# Editing a minibinder against a bacterial acetyltransferase

The target is a bacterial acetyltransferase.

Target sequence: MQPWLIRFALPSETEYLTELALRSKAYWGYSEEFINACRQGFTVDLNYIEQNPTFVLENKELIIGFYSLEHLSENEVELGFLFIEPSEIGKGYGRKLIMHAKQQGQNLGYRRIIIQSDPNAEQFYLNVGGTRIGTKKYANIPNREFPLLQIDLHEIHL

Starting binder: MIEIEDLPEREREYIEILLKRYGGNFSLEDVEILKKTPNKIYLRLPDGRKFVMEFTDDDGAYAFRPKKR

This is the structural model for those sequences.
């Protein structure tokens, strides 16, 4: 078994994480034109990491994937990013990151994680405890919607 | 006091990885073990930063900072 570690992202890793996000999004077959139009939305910079808890999964000193949590309200936190290196998709790393995100969300006092999911990722989120709560339209992209899901963190010990 | 040399090799290996990412110049022997449970180690680096390492059943680990920095 190869060791793996989930840890806070480092400030020096922001450019790498941005490019990983773009590679991972492209895995689903989106055009380069679409990816470039969305680039700003996938940008991870120093201010982002300073404002939003961001964690990487590494194996053999290589970053395999990452996620972030973005505050929404007293009880709700949004999964801002969750991306896996394309060559490593399907190996269970996404589940490891989501399990960590659930624990972090609970530790921070939230009751729910809100997820704006790529349509291609919806089944993954359903498999790790997500529940579909609706859809949301892409801004300025007609007839394009993405699933809206939540993960309940209500495992409060009595 | 729990000594680093008394920890299982797996746990020492993960602490070394943590040091490579966060400690820079600290060696394993510079780490203070504050508390240990069956699946967690609470530790302090020489510069005062605290971490909690949680070890998973599938040979992985999580590293957290305590809520209060």
């Amino acid at each position: 078994m190869q060791p793996w570690l989930i840890r806070f992202a480092l400030p020096s890793e922001t450019e790498y994480l941005t490019e990983l996000a773009l590679r991972s999004k492209a895995y689903w077959g989106y055009s380069e034109e679409f990816i470039n139009a969305c680039r700003q939305g996938f940008t991870v910079d120093l201010n982002y990491i300073e404002q939003n808890p961001t964690f990487v999964l590494e194996n053999k000193e290589l970053i395999i994937g990452f996620y972030s949590l973005e505050h929404l309200s007293e009880n709700e936190v949004e999964l801002g990013f969750l991306f896996i290196e394309p060559s490593e998709i399907g190996k269970g790393y996404g589940r490891k990151l989501i399990m960590h995100a659930k624990q972090q969300g609970q530790n921070l006092g939230y009751r729910r994680i809100i997820i704006q999911s790529d349509p291609n990722a919806e089944q993954f989120y359903l498999n790790v405890g997500g529940t579909r709560i609706g859809t949301k339209k892409y801004a300025n992209i007609p007839n394009r919607e993405f699933p809206l899901l939540q993960i309940d963190l209500h495992e409060i010990h009595l | 006091m729990i000594e680093i040399e008394d920890l299982p090799e797996r746990e020492r290996e993960y602490i070394e990885i943590l040091l490579k990412r966060y400690g820079g110049n600290f060696s394993l022997e510079d780490v203070e073990i504050l508390k240990k449970t069956p699946n967690k180690i609470y530790l302090r680096l020489p510069d005062g930063r605290k971490f909690v390492m949680e070890f998973t059943d599938d040979d992985g680990a999580y590293a957290f900072r305590p809520k209060k920095r």

All structures and binding outcomes here are computed rather than measured.

## 1. Y62K

The Y62K mutant shows far poorer predicted binding than the starting design. Tyr62, on the binder's fourth strand, lies against Trp4, Ile6 and His100 of the target. With lysine there, the complex cannot be modelled reliably, perhaps because a charge is poorly accommodated on this largely nonpolar patch. The starting design remains the current lead.

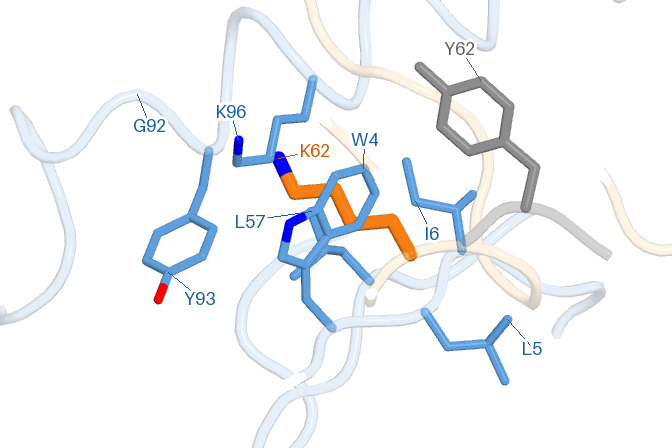
Y62K overlaid on the earlier pose near target Trp4, Ile6 and Lys96, with the old side chain gray, the new one orange and target residues blue. Throughout, dashed lines are the polar contacts of just the one model drawn; only those that persist from model to model count as bonds in the text.

## 2. I17L and D59G

Once I17L and D59G are introduced, the predicted interaction strengthens. On the binder's first helix, Ile17 only grazes target Leu5 and Glu58, whereas leucine settles against Leu5. At the start of the fourth strand, Asp59 rests on target Met1, while glycine merely brushes Met1, Pro3 and Trp4.

Binder Asp58 gains a hydrogen bond to Trp4, the Ala63 backbone gains one to His100, and Tyr22 packs against Phe8, though Arg21 loses its bond to the target's Glu61 backbone. Better helix packing or a more accommodating strand could be responsible, but the edits cannot be separated. Both are carried forward.

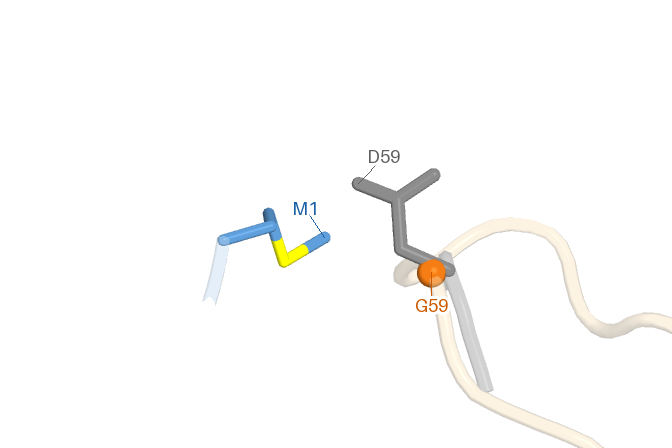
D59G beside target Met1.

## 3. G60F

Compared with the current lead, G60F is predicted to produce much looser binding. Gly60, in the binder's fourth strand, makes only glancing contact with target Trp4, and the mutant has no dependable docked structure. There may be no room for a ring, or the backbone may need glycine's conformational freedom. Gly60 stays.

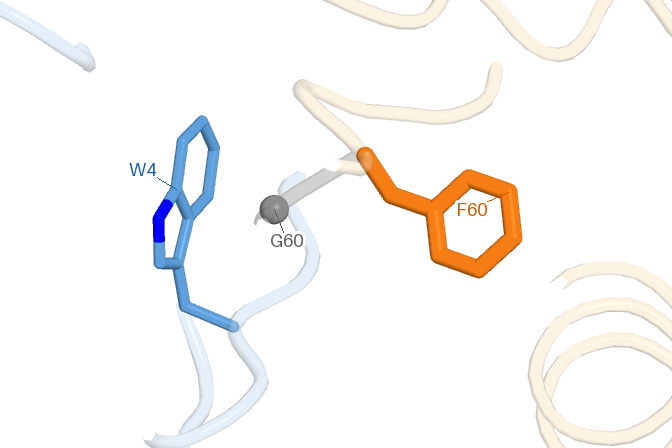
G60F superimposed on the earlier pose beside target Trp4.

## 4. L17M

The predicted effect of L17M on binding is essentially neutral. Methionine reaches from the binder's helix to target Leu5 just as leucine does, suggesting that either flexible, nonpolar side chain will serve. Binder Asp58 loses its hydrogen bond to Trp4 at no evident cost. The current lead keeps Leu17.

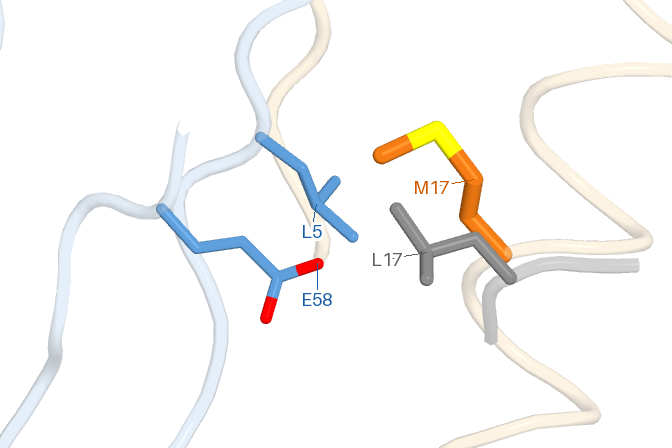
L17M with target Leu5 and Glu58.

## 5. D58K

The D58K mutant shows far weaker predicted binding. From the loop before the binder's fourth strand, Asp58 packs and hydrogen-bonds with target Trp4 and forms a salt bridge with Lys96. The mutant cannot be placed with confidence, but reversing the charge would plausibly turn that attraction to Lys96 into repulsion. Asp58 is retained.

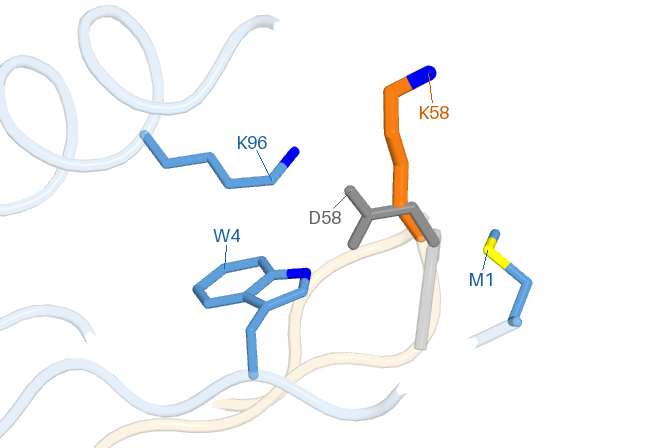
D58K overlaid on the earlier pose with target Met1, Trp4 and Lys96.

## 6. R65Y

With R65Y in place, the modelled interaction strengthens greatly. Arg65, in the loop after the binder's fourth strand, leans on target Phe8. Tyrosine instead lies against Phe55 and Gln104, and its backbone hydrogen-bonds to Gln104 and Asn107 on the target's helix.

Binder Leu18 and Phe51 now pack against Phe8, while Tyr22 gives up its contacts with Arg7 and Leu10 and its bond to the Phe8 backbone. The likely benefit is that an uncharged ring suits this aromatic neighborhood and seats the loop against the helix. This mutant becomes the current lead.

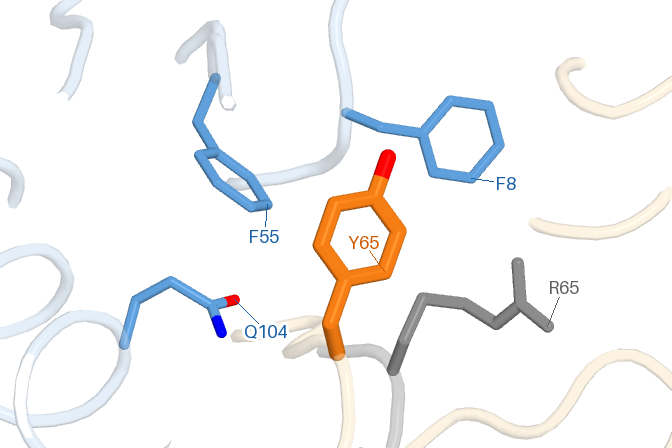
R65Y among target Phe8, Phe55 and Gln104.

## 7. G24Q and A63F

Relative to the current lead, G24Q and A63F together produce much looser predicted binding. Binder position 24, in a loop, has no consistent target contact as either glycine or glutamine. Ala63, in the fourth strand, touches target Arg7 and makes backbone hydrogen bonds with Ile6 and His100. Phenylalanine preserves all of these and reaches Leu5 and Phe8 too.

Around target Phe8, binder Leu18 loses contact, Tyr65 gains it, and Tyr22 recovers its hydrogen bond to the backbone. This mutant alone cannot tell us which edit does the damage, and neither is kept.

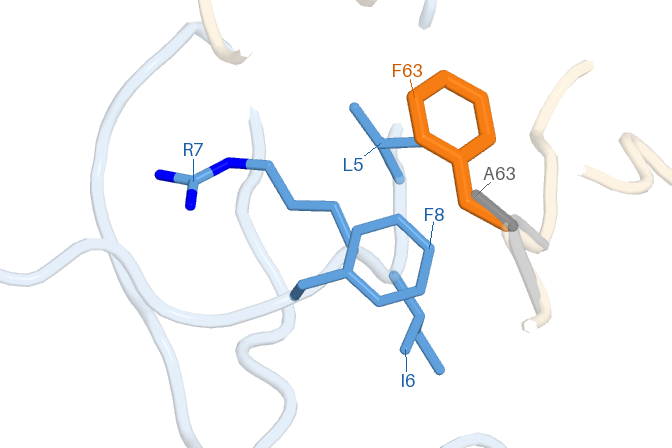
A63F from the double mutant, with target Leu5, Ile6, Arg7 and Phe8.

## 8. A63F

On its own, A63F has a strongly unfavorable predicted effect, so G24Q is not needed to account for the previous result. The ring again spreads over target Leu5, Arg7 and Phe8 with the backbone bonds intact. The same rearrangement occurs around Phe8, and binder Tyr22 also touches Leu10.

The added contacts do not explain the loss. One possibility is that a bulky, rigid ring crowds the space where the binder's helix meets the target strand. Ala63 stays.

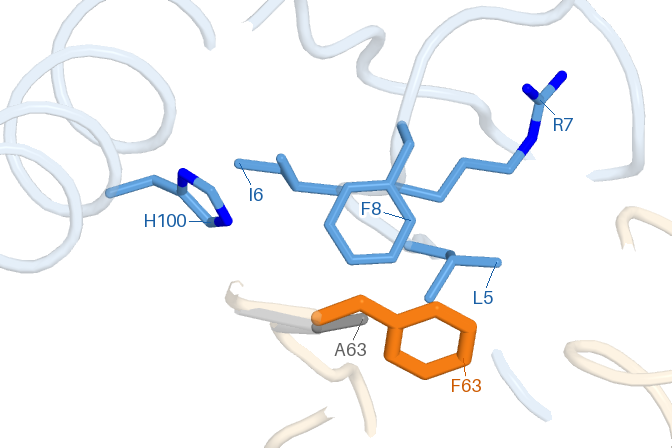
A63F with target Leu5, Ile6, Arg7, Phe8 and His100.

## 9. G59L

The G59L mutant shows much poorer predicted binding. In the current lead, Gly59 just skims target Pro3, and with leucine no credible binding arrangement emerges. Aspartate was accommodated here in the starting design, so glycine is not the only option. A large hydrophobic side chain may simply fit badly where the binder's loop turns into the strand. Gly59 is retained.

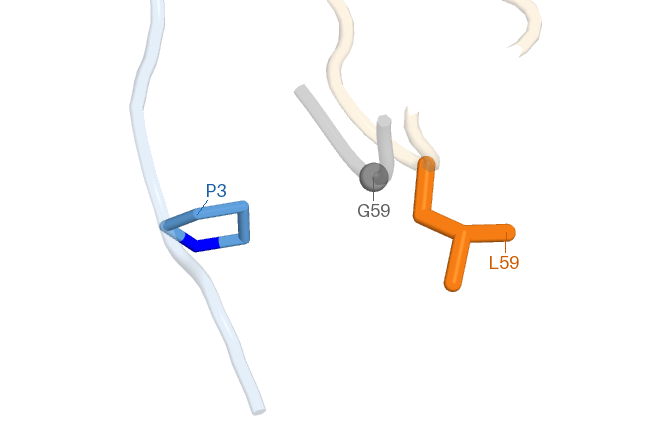
G59L superimposed on the earlier pose near target Pro3.

## 10. Y62M

When Y62M is introduced, the predicted interaction remains about the same. Methionine covers target Trp4, Ile6 and His100 as tyrosine does, although neighboring binder Ala63 loses contact with Arg7. Taken with Y62K, this suggests that the site needs an uncharged side chain with substantial nonpolar surface, but not necessarily a ring. The current lead keeps Tyr62.

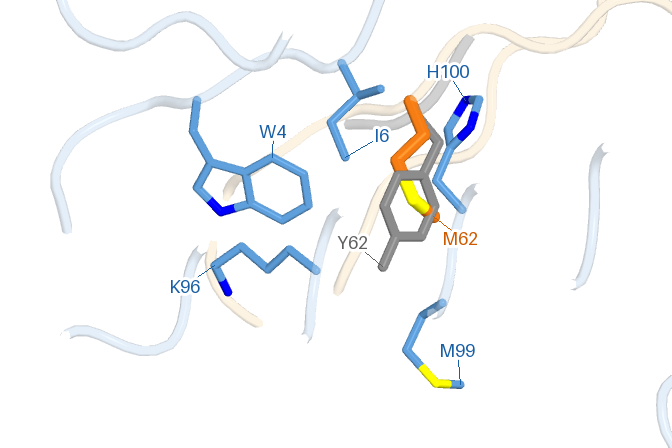
Y62M with target Trp4, Ile6, Lys96, Met99 and His100.

## 11. Y65P

Against the current lead, Y65P produces looser predicted binding. Proline still packs against target Phe55 and Gln104, and adds Phe8, but the backbone hydrogen bonds to Gln104 and Asn107 disappear. Proline has no amide hydrogen and restricts the backbone, which could keep this loop from seating well.

Binder Phe64 also loses Gln104, Leu18 loses Phe8 and Ala63 loses Arg7, while Tyr22 regains its earlier contacts with Arg7, Leu10 and the Phe8 backbone. Tyr65 stays.

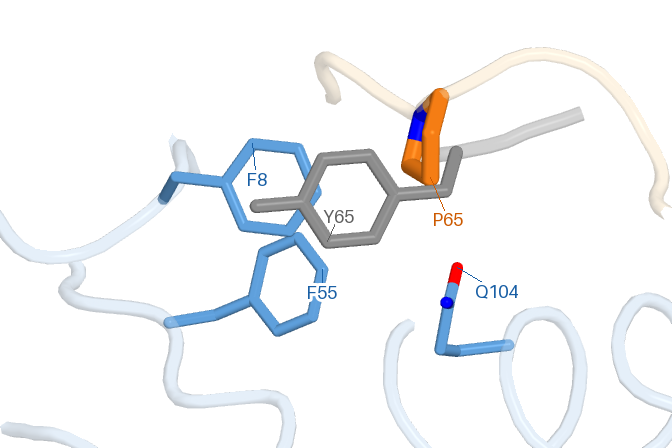
Y65P with target Phe8, Phe55 and Gln104.

## 12. A63Q

The predicted effect of A63Q is roughly neutral. Glutamine maintains alanine's backbone bonds to target Ile6 and His100, lies along Arg7 and Phe8, and adds a hydrogen bond to the Phe8 backbone. Binder Leu18 shifts from Phe8 to Arg7, Tyr22 shifts from Phe8 to Leu10, and Tyr65 picks up Phe8.

A flexible polar side chain apparently fits where phenylalanine fares badly. Since Leu18 leaves Phe8 in both cases, that loss alone is unlikely to explain A63F. The current lead retains Ala63.

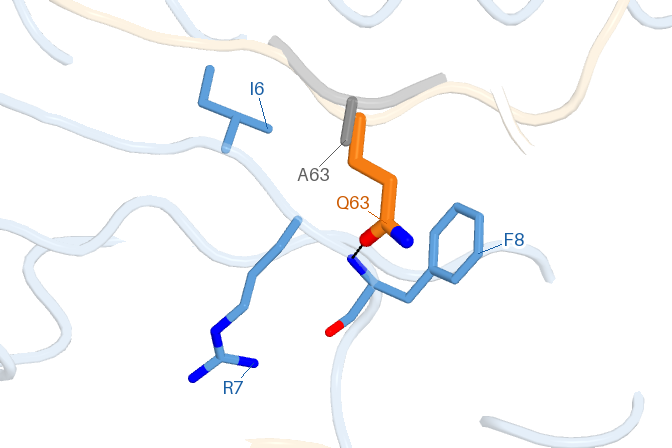
A63Q beside target Ile6, Arg7 and Phe8.

## 13. T56F

The T56F mutant shows poorer predicted binding. Thr56, on the binder's third strand, sits against target Trp4, and so does phenylalanine. Binder Tyr62 even gains contact with Met99 and a hydrogen bond to the Lys96 backbone. The contacts offer no clear explanation, though a compact, beta-branched residue may suit this strand better than a large ring. Thr56 stays.

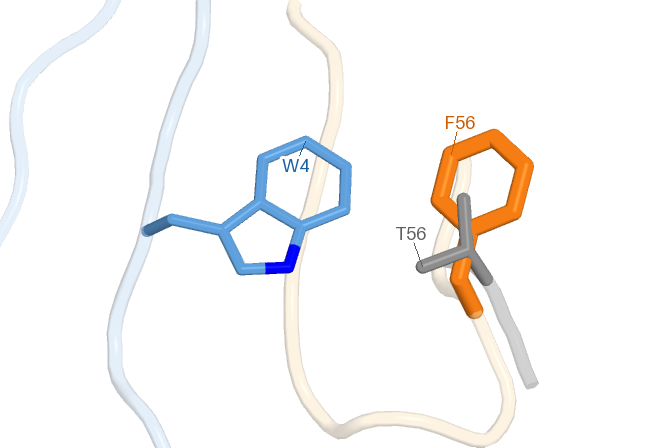
T56F beside target Trp4.

## 14. R69Q

Once R69Q is introduced, predicted binding is essentially unaltered. This is the binder's last residue, and neither side chain engages the target consistently, so removing its charge probably matters little. Elsewhere, binder Arg21 picks up contact with target Leu10. The edit is not carried forward.

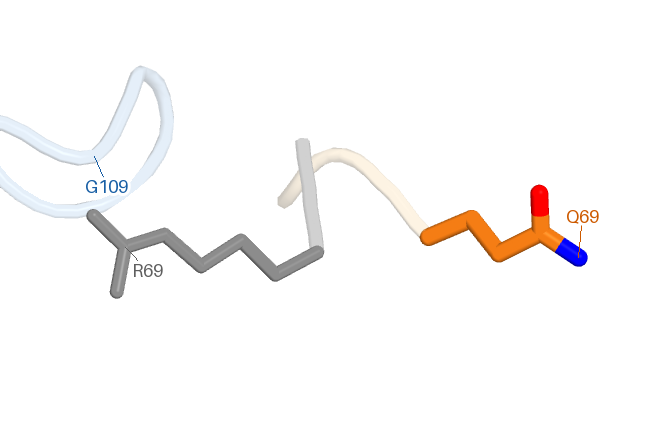
R69Q near target Gly109.

## 15. R21P

Compared with the current lead, R21P produces weaker predicted binding. Arg21, on the binder's first helix, packs against target Arg7 despite their like charges and forms a salt bridge with target Glu58. Proline touches Arg7 and Leu10 but cannot make that bridge.

Binder Leu17 and Leu18 also lose their contacts with Leu5 and Phe8, respectively, consistent with proline disturbing the helix. These losses seem to outweigh any relief of charge repulsion. Arg21 is retained.

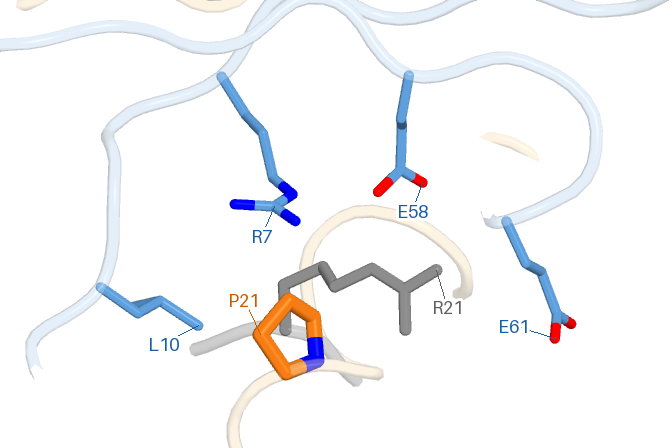
R21P with target Arg7, Leu10, Glu58 and Glu61.

## 16. F64Y

The predicted effect of F64Y is favorable. At the end of the binder's fourth strand, both rings lie against His100, Gln103 and Gln104 of the target's helix. Binder Arg21 gains contact with Phe8, while Lys68 loses a backbone hydrogen bond with Asn107. A hydroxyl may suit this polar surface, but it makes no identified hydrogen bond to the target, so the reason for the gain is uncertain. The edit is kept.

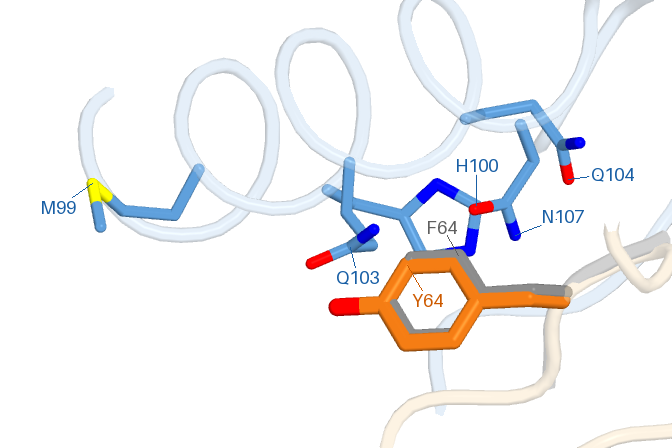
F64Y with target Met99, His100, Gln103, Gln104 and Asn107.

## What this target wants from a binder

The best design carries I17L, D59G, F64Y and R65Y. It has a confidently modelled interface and is predicted to bind far better than the starting design.

Final binder: MIEIEDLPEREREYIELLLKRYGGNFSLEDVEILKKTPNKIYLRLPDGRKFVMEFTDDGGAYAYYPKKR

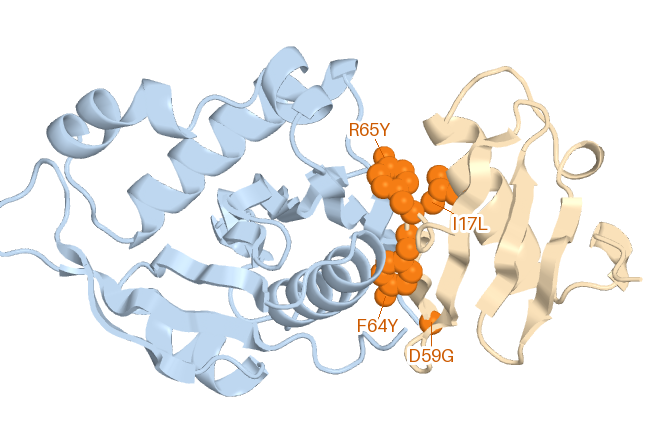
The final complex, with the target pale blue, the binder pale orange and side chains that differ from the start as orange spheres.

The predictions favor a binder strand paired with the target's N-terminal strand, here through backbone bonds from binder Ala61 and Ala63 to target Trp4 and Ile6. On that binder strand, position 62 takes an uncharged packing residue such as tyrosine or methionine, and position 63 accepts alanine or glutamine. Tyrosine is preferred at 64, against the target's polar helix face, and at 65, where the ring meets target Phe55 and the backbone bonds to Gln104 and Asn107.

Around target Trp4, the predictions favor a compact Thr56, an acidic Asp58 facing target Lys96, and glycines at binder positions 59 and 60. On the binder's helix, they favor leucine or methionine at 17 against target Leu5, and arginine at 21 to pair with target Glu58. Binder Tyr14 covers target Pro3, Trp4 and Leu5, while Leu18, Tyr22 and Phe51 surround target Phe8, though these four positions were never varied.

The predictions disfavor lysine at binder positions 58 and 62, proline at 21 and 65, leucine at 59, and phenylalanine at 56, 60 and 63, even where the larger side chain touches more of the target.